User: The target is an Fe-S oxidoreductase: MNNNREIIALLRERIPSFECVPGCHDCCGPVTTSSEEMSRLPVKTDAEHEAALNEFDCVHLGPKGCTVYGERPLICRLFGTTPRMPCPNGCRPEVMIDLKTERQIHHYIRNTRQVLV

The starting nanobody, numbered sequentially, is: EVQLVESGGGLVQPGGSLRLSCAASGFTFSDYGMSWVRQAPGKGLEWVATIYDSNEYPYYVDSVKGRFTISRDNAKKSLYLQMNSLRAEDTAVYYCARPEGSSERDKSRDPSAHRGQGTLVTVSS

All structures and binding effects here come from computation, not experiment.

What does Y57Q do? The binder's Tyr57, in CDR2, rests against target His106.

Reply: It is predicted to impair binding, so the starting design remains the reference. The mutant cannot be placed reliably on the target, leaving its contacts unknown. Glutamine may lack the hydrophobic surface this spot needs.

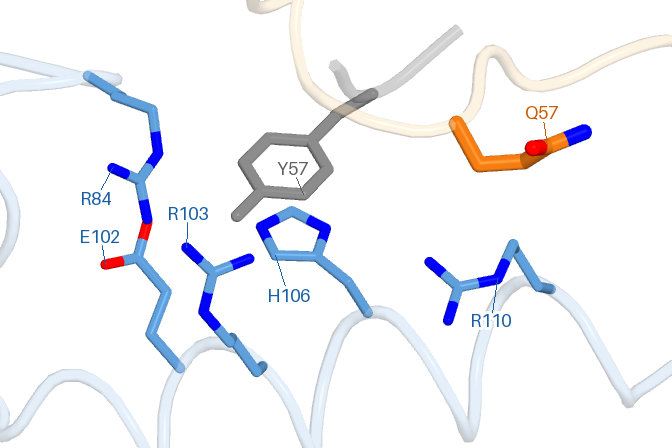
Y57Q near target Arg84, Glu102 and His106, with the old side chain gray, the new one orange and target residues blue. Here and below, any dashes link polar atoms that lie close in one sampled model; some don't hold up in repeat predictions, and the text doesn't count them.

User: And P111R? Pro111 in CDR3 only grazes target Glu55.

Reply: Predicted binding is about the same, and the mutation is not kept. Arg111 forms a salt bridge with Glu55, but an exposed ion pair may gain little over contact with water.

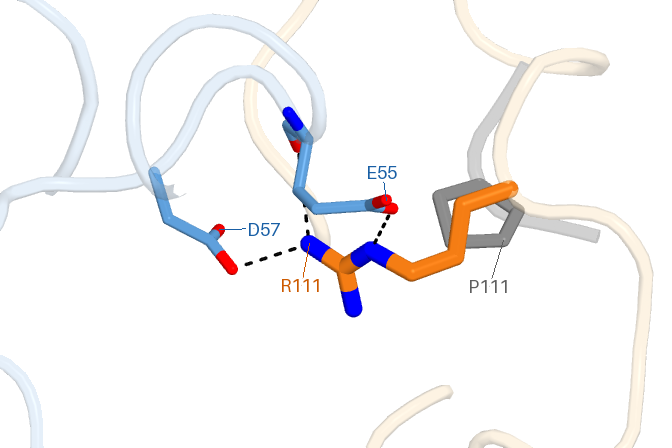
P111R beside target Glu55 and Asp57.

User: What about D31T with E100R? Asp31 in CDR1 brushes target Pro86 and Pro88, while Glu100 in CDR3 lightly touches a target patch including Asp26, Glu55 and Asp57.

Reply: The modelled interaction gets much stronger, and this mutant becomes the reference. Thr31 settles against Pro86, while Arg100 contacts Asp57 and forms a salt bridge with Glu55. Binder Tyr52 also gains hydrogen bonds to target Thr32. Reversing a negative charge beside an acidic patch plausibly helps, though neither mutation is tested alone.

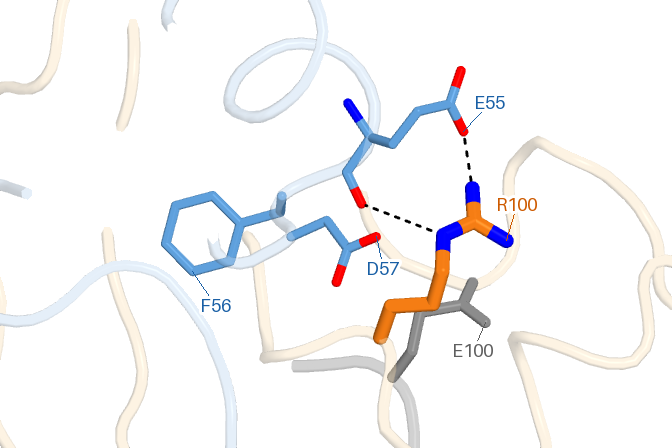
E100R with target Glu55, Phe56 and Asp57.

User: How does S35R fare? Ser35 in CDR1 lies against target Phe56.

Reply: This mutant is predicted to bind more weakly and is set aside. Arg35 trades that contact for a hydrogen bond to the backbone of target Pro30, and binder Thr31 and Tyr32 lose their contacts with target prolines. The long side chain probably crowds the site.

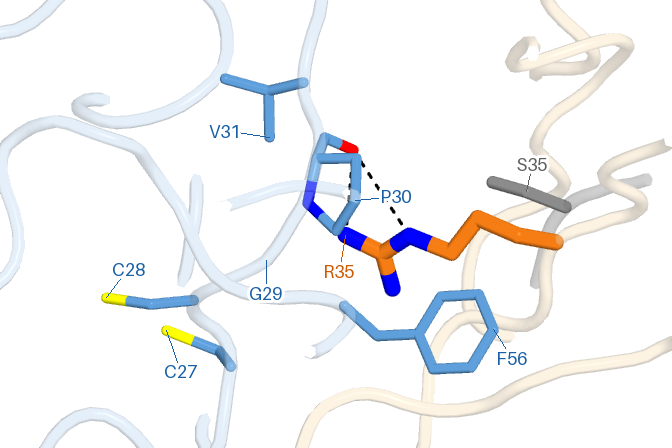
S35R near target Gly29, Pro30 and Phe56.

User: And D53Q? Asp53 in CDR2 hardly reaches target Arg84.

Reply: It is predicted to improve binding and joins the reference. Gln53 lies against target Met85 and Pro86 and hydrogen-bonds to the Pro86 backbone. The likely advantage is a longer, neutral side chain that can donate a hydrogen bond, as aspartate cannot.

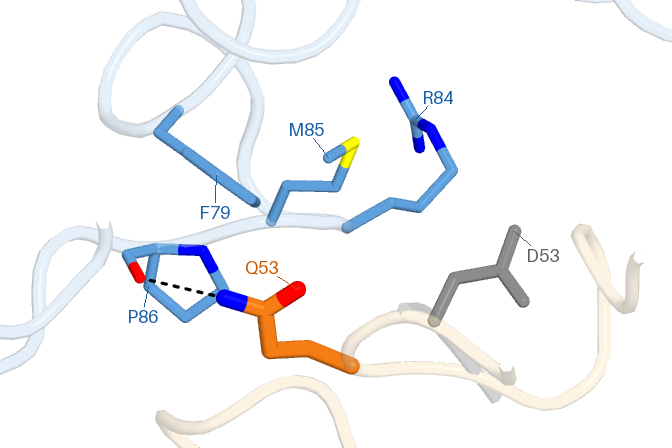
D53Q beside target Arg84, Met85 and Pro86.

User: What if Y57I and R100K are combined? Binder Tyr57 now touches target Arg84 and His106 and hydrogen-bonds to Glu102, while binder Arg100 leans on target Asp57.

Reply: The modelled interaction holds steady, so the reference stays. Ile57 contacts target Met85 and His106, and Lys100 pairs with target Glu55. Hydrophobic bulk at 57 and a positive charge at 100 may suffice, although opposing effects could be cancelling.

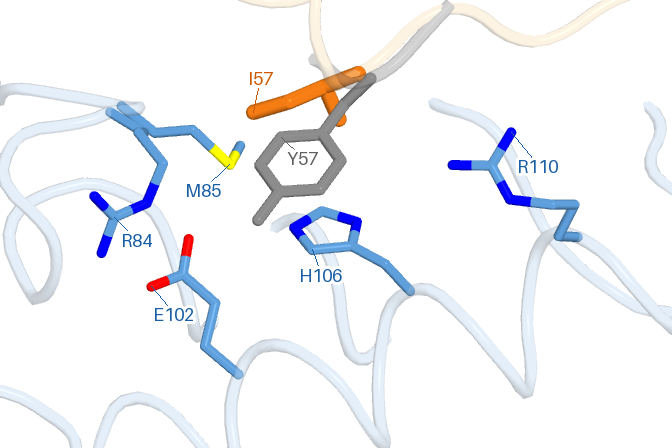
Y57I among target Arg84, Met85, Glu102 and His106.

User: What does Y32I do? Tyr32 in CDR1 sits against target Pro88.

Reply: Predicted binding hardly moves, and tyrosine stays. Ile32 makes no lasting target contact, suggesting that the ring's contact with Pro88 contributes little.

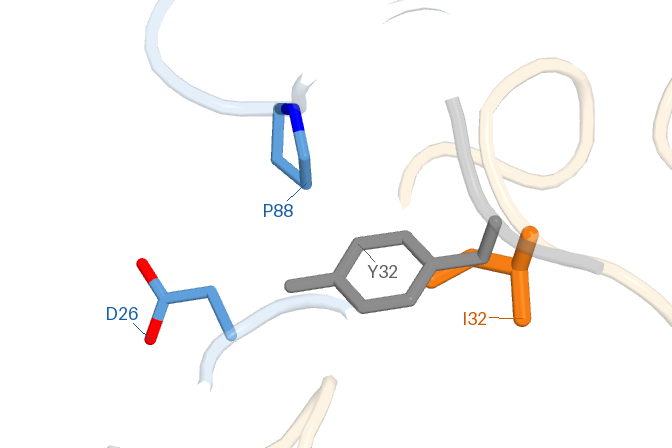
Y32I with target Asp26 and Pro88.

User: And Y32N with P99K? Besides that same tyrosine, this replaces Pro99 in CDR3, which touches target Phe56.

Reply: The mutant is predicted to bind about as well as the reference, and neither mutation is kept. Asn32 loses hold of target Pro88. Lys99 runs along target Asp26, Cys27 and Gly29, hydrogen-bonding to the Asp26 backbone. These new contacts may simply offset the lost ones.

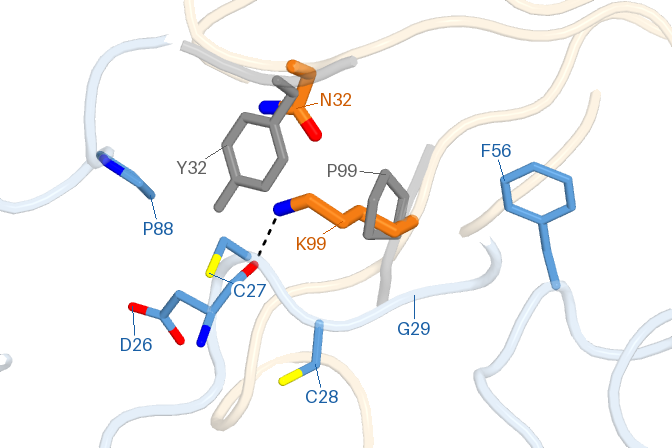
P99K and Y32N near target Asp26, Cys27, Phe56 and Pro88.

User: How about S30M? Ser30 in CDR1 just skims target Pro86.

Reply: The modelled interaction is essentially unchanged, so serine remains. Met30 finds no stable partner, probably because it lies outside the binding surface.

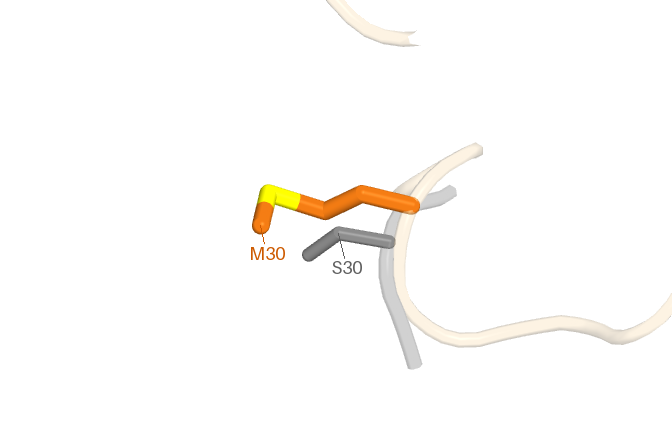
S30M, with no target residue close enough to be drawn.

User: What happens with S102H? Ser102 in CDR3 touches target His25 and hydrogen-bonds to Asp26.

Reply: No real change in binding is predicted, and the reference stands. The binder's His102 still touches target His25, and their backbones share a hydrogen bond, but the bond to Asp26 is gone. It looks like an even exchange.

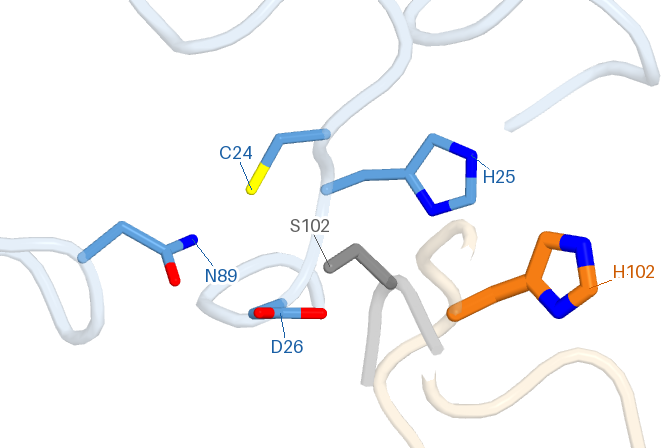
S102H beside target Cys24, His25 and Asp26.

User: And G33Y? Gly33 in CDR1 has no consistent contact with the target.

Reply: This mutant is predicted to bind more tightly and becomes the reference. Tyr33 nestles among target Gly29, Val31, Phe56 and Phe79 and hydrogen-bonds to the Pro30 backbone. Its ring appears to fill a largely hydrophobic hollow that glycine leaves empty.

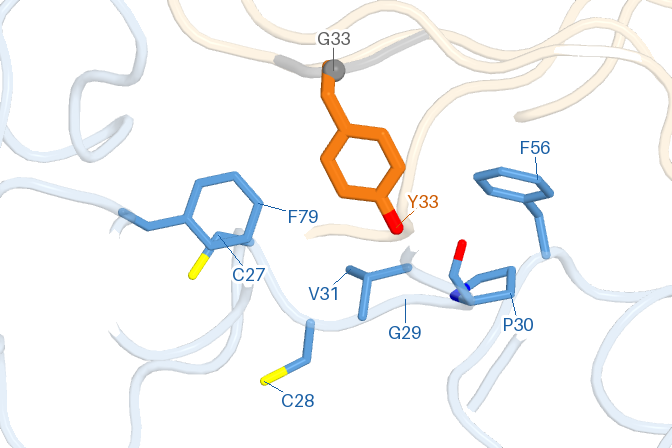
G33Y among target Pro30, Val31, Phe56 and Phe79.

User: What about Y57R? Binder Tyr57 now spans target Arg84, Met85, Glu102 and His106, with a hydrogen bond to Glu102.

Reply: The modelled interaction gets weaker, so tyrosine stays. Arg57 touches and hydrogen-bonds to His106 alone, while binder Tyr59 loses its own hydrogen bond to that histidine. As with glutamine, a flexible polar side chain seems a poor substitute for hydrophobic bulk.

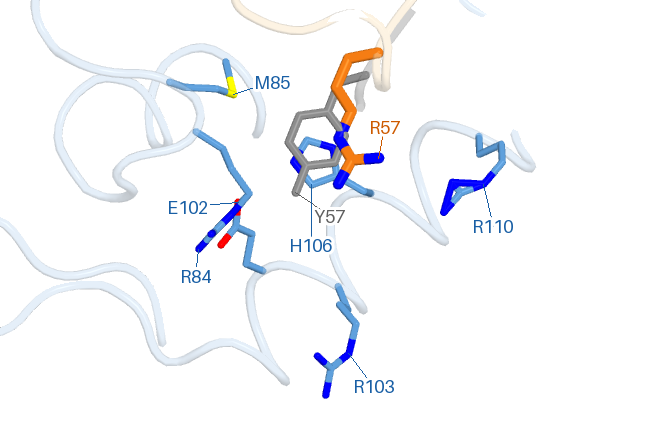
Y57R with target Arg84, Met85, Glu102 and His106.

User: How does Q53R compare? Binder Gln53 contacts target Met85 and Pro86 and bonds to the latter's backbone.

Reply: It is predicted to impair binding and is dropped. Arg53 still touches Pro86 but loses Met85 and the hydrogen bond. With aspartate also ranking below glutamine, this site seems to prefer a neutral amide of suitable reach to either charge.

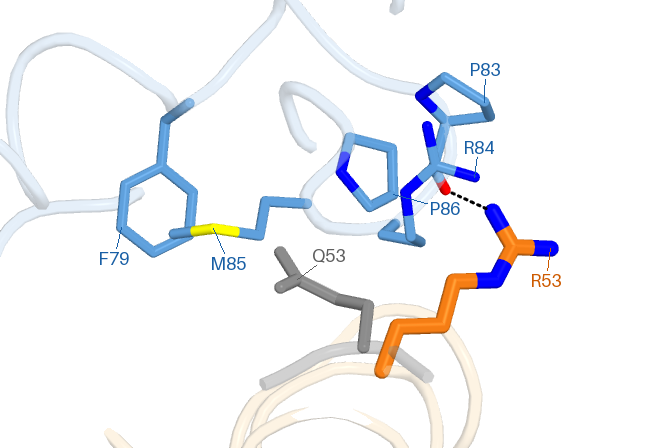
Q53R near target Arg84, Met85 and Pro86.

User: And Y33N? Binder Tyr33 touches target Gly29, Val31, Phe56 and Phe79 and bonds to the Pro30 backbone.

Reply: The mutant is predicted to bind far more weakly, so Tyr33 is retained. Of those partners, Asn33 keeps only Phe79. A small polar side chain probably leaves the hollow mostly empty while placing an amide in greasy surroundings.

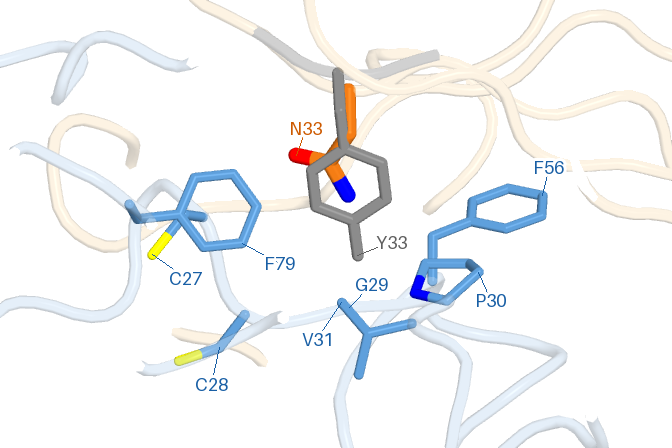
Y33N among target Gly29, Val31, Phe56 and Phe79.

User: What do S35R and Y57R do together? Binder Ser35 touches target Phe56, and binder Tyr57 covers target Arg84, Met85, Glu102 and His106.

Reply: The modelled interaction gets much weaker, and neither is kept. Arg35 bonds to the backbone of target Pro30, while binder Tyr33 loses target Gly29 and Phe56. Arg57 bonds to His106 and forms a salt bridge with Glu102, but sits near the positive charges of target Arg84 and Arg110. Crowding and repulsion may both contribute, consistent with the predicted cost of each mutation separately.

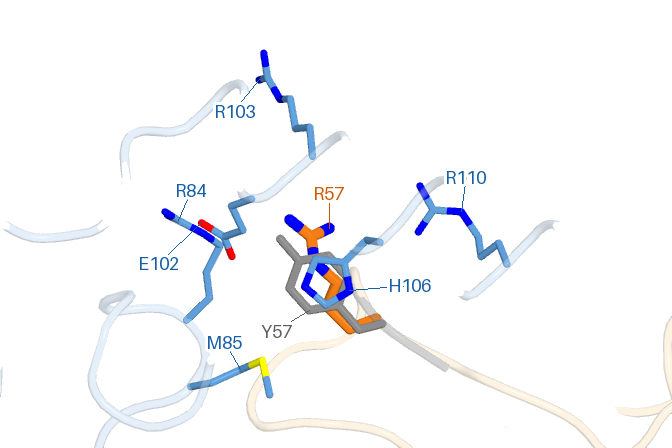
Y57R beside target Arg84, Glu102, His106 and Arg110.

User: Which design ranks best overall, and what does this target want from a binder?

Reply: The best carries D31T, G33Y, D53Q and E100R, and is predicted to bind far more tightly than the start: EVQLVESGGGLVQPGGSLRLSCAASGFTFSTYYMSWVRQAPGKGLEWVATIYQSNEYPYYVDSVKGRFTISRDNAKKSLYLQMNSLRAEDTAVYYCARPRGSSERDKSRDPSAHRGQGTLVTVSS

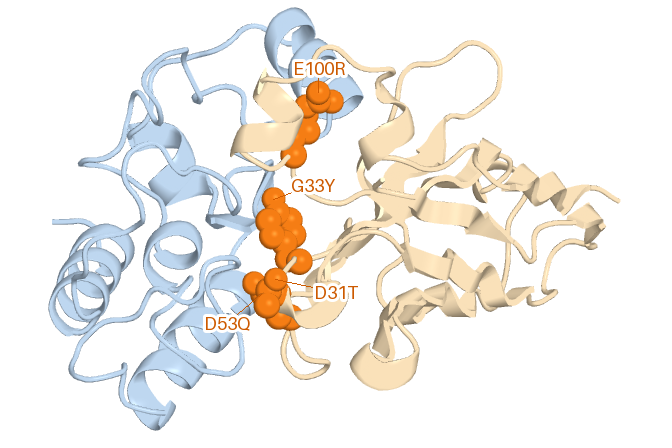
The whole final complex, with the target pale blue, the binder pale orange and side chains that differ from the start as orange spheres.

The predictions favor tyrosine at binder position 33, filling the space by target Val31, Phe56 and Phe79, with a small residue such as serine nearby at 35. They favor glutamine at 53, reaching the backbone of target Pro86, and hydrophobic bulk at 57, against target Met85 and His106. A positive charge at 100, facing target Glu55 and Asp57, and threonine at 31 are favored as a pair.

Binder Leu45, Trp47, Tyr52 and Tyr59 also carry the modelled interface, though no mutant tests them. The substitutions tried at binder positions 30, 32, 99, 102 and 111 make little predicted difference.

The predictions argue against arginine at binder positions 35, 53 and 57, glutamine at 57, and glycine or asparagine at 33. An added salt bridge or hydrogen bond does not reliably help here, especially when it comes at the expense of close packing.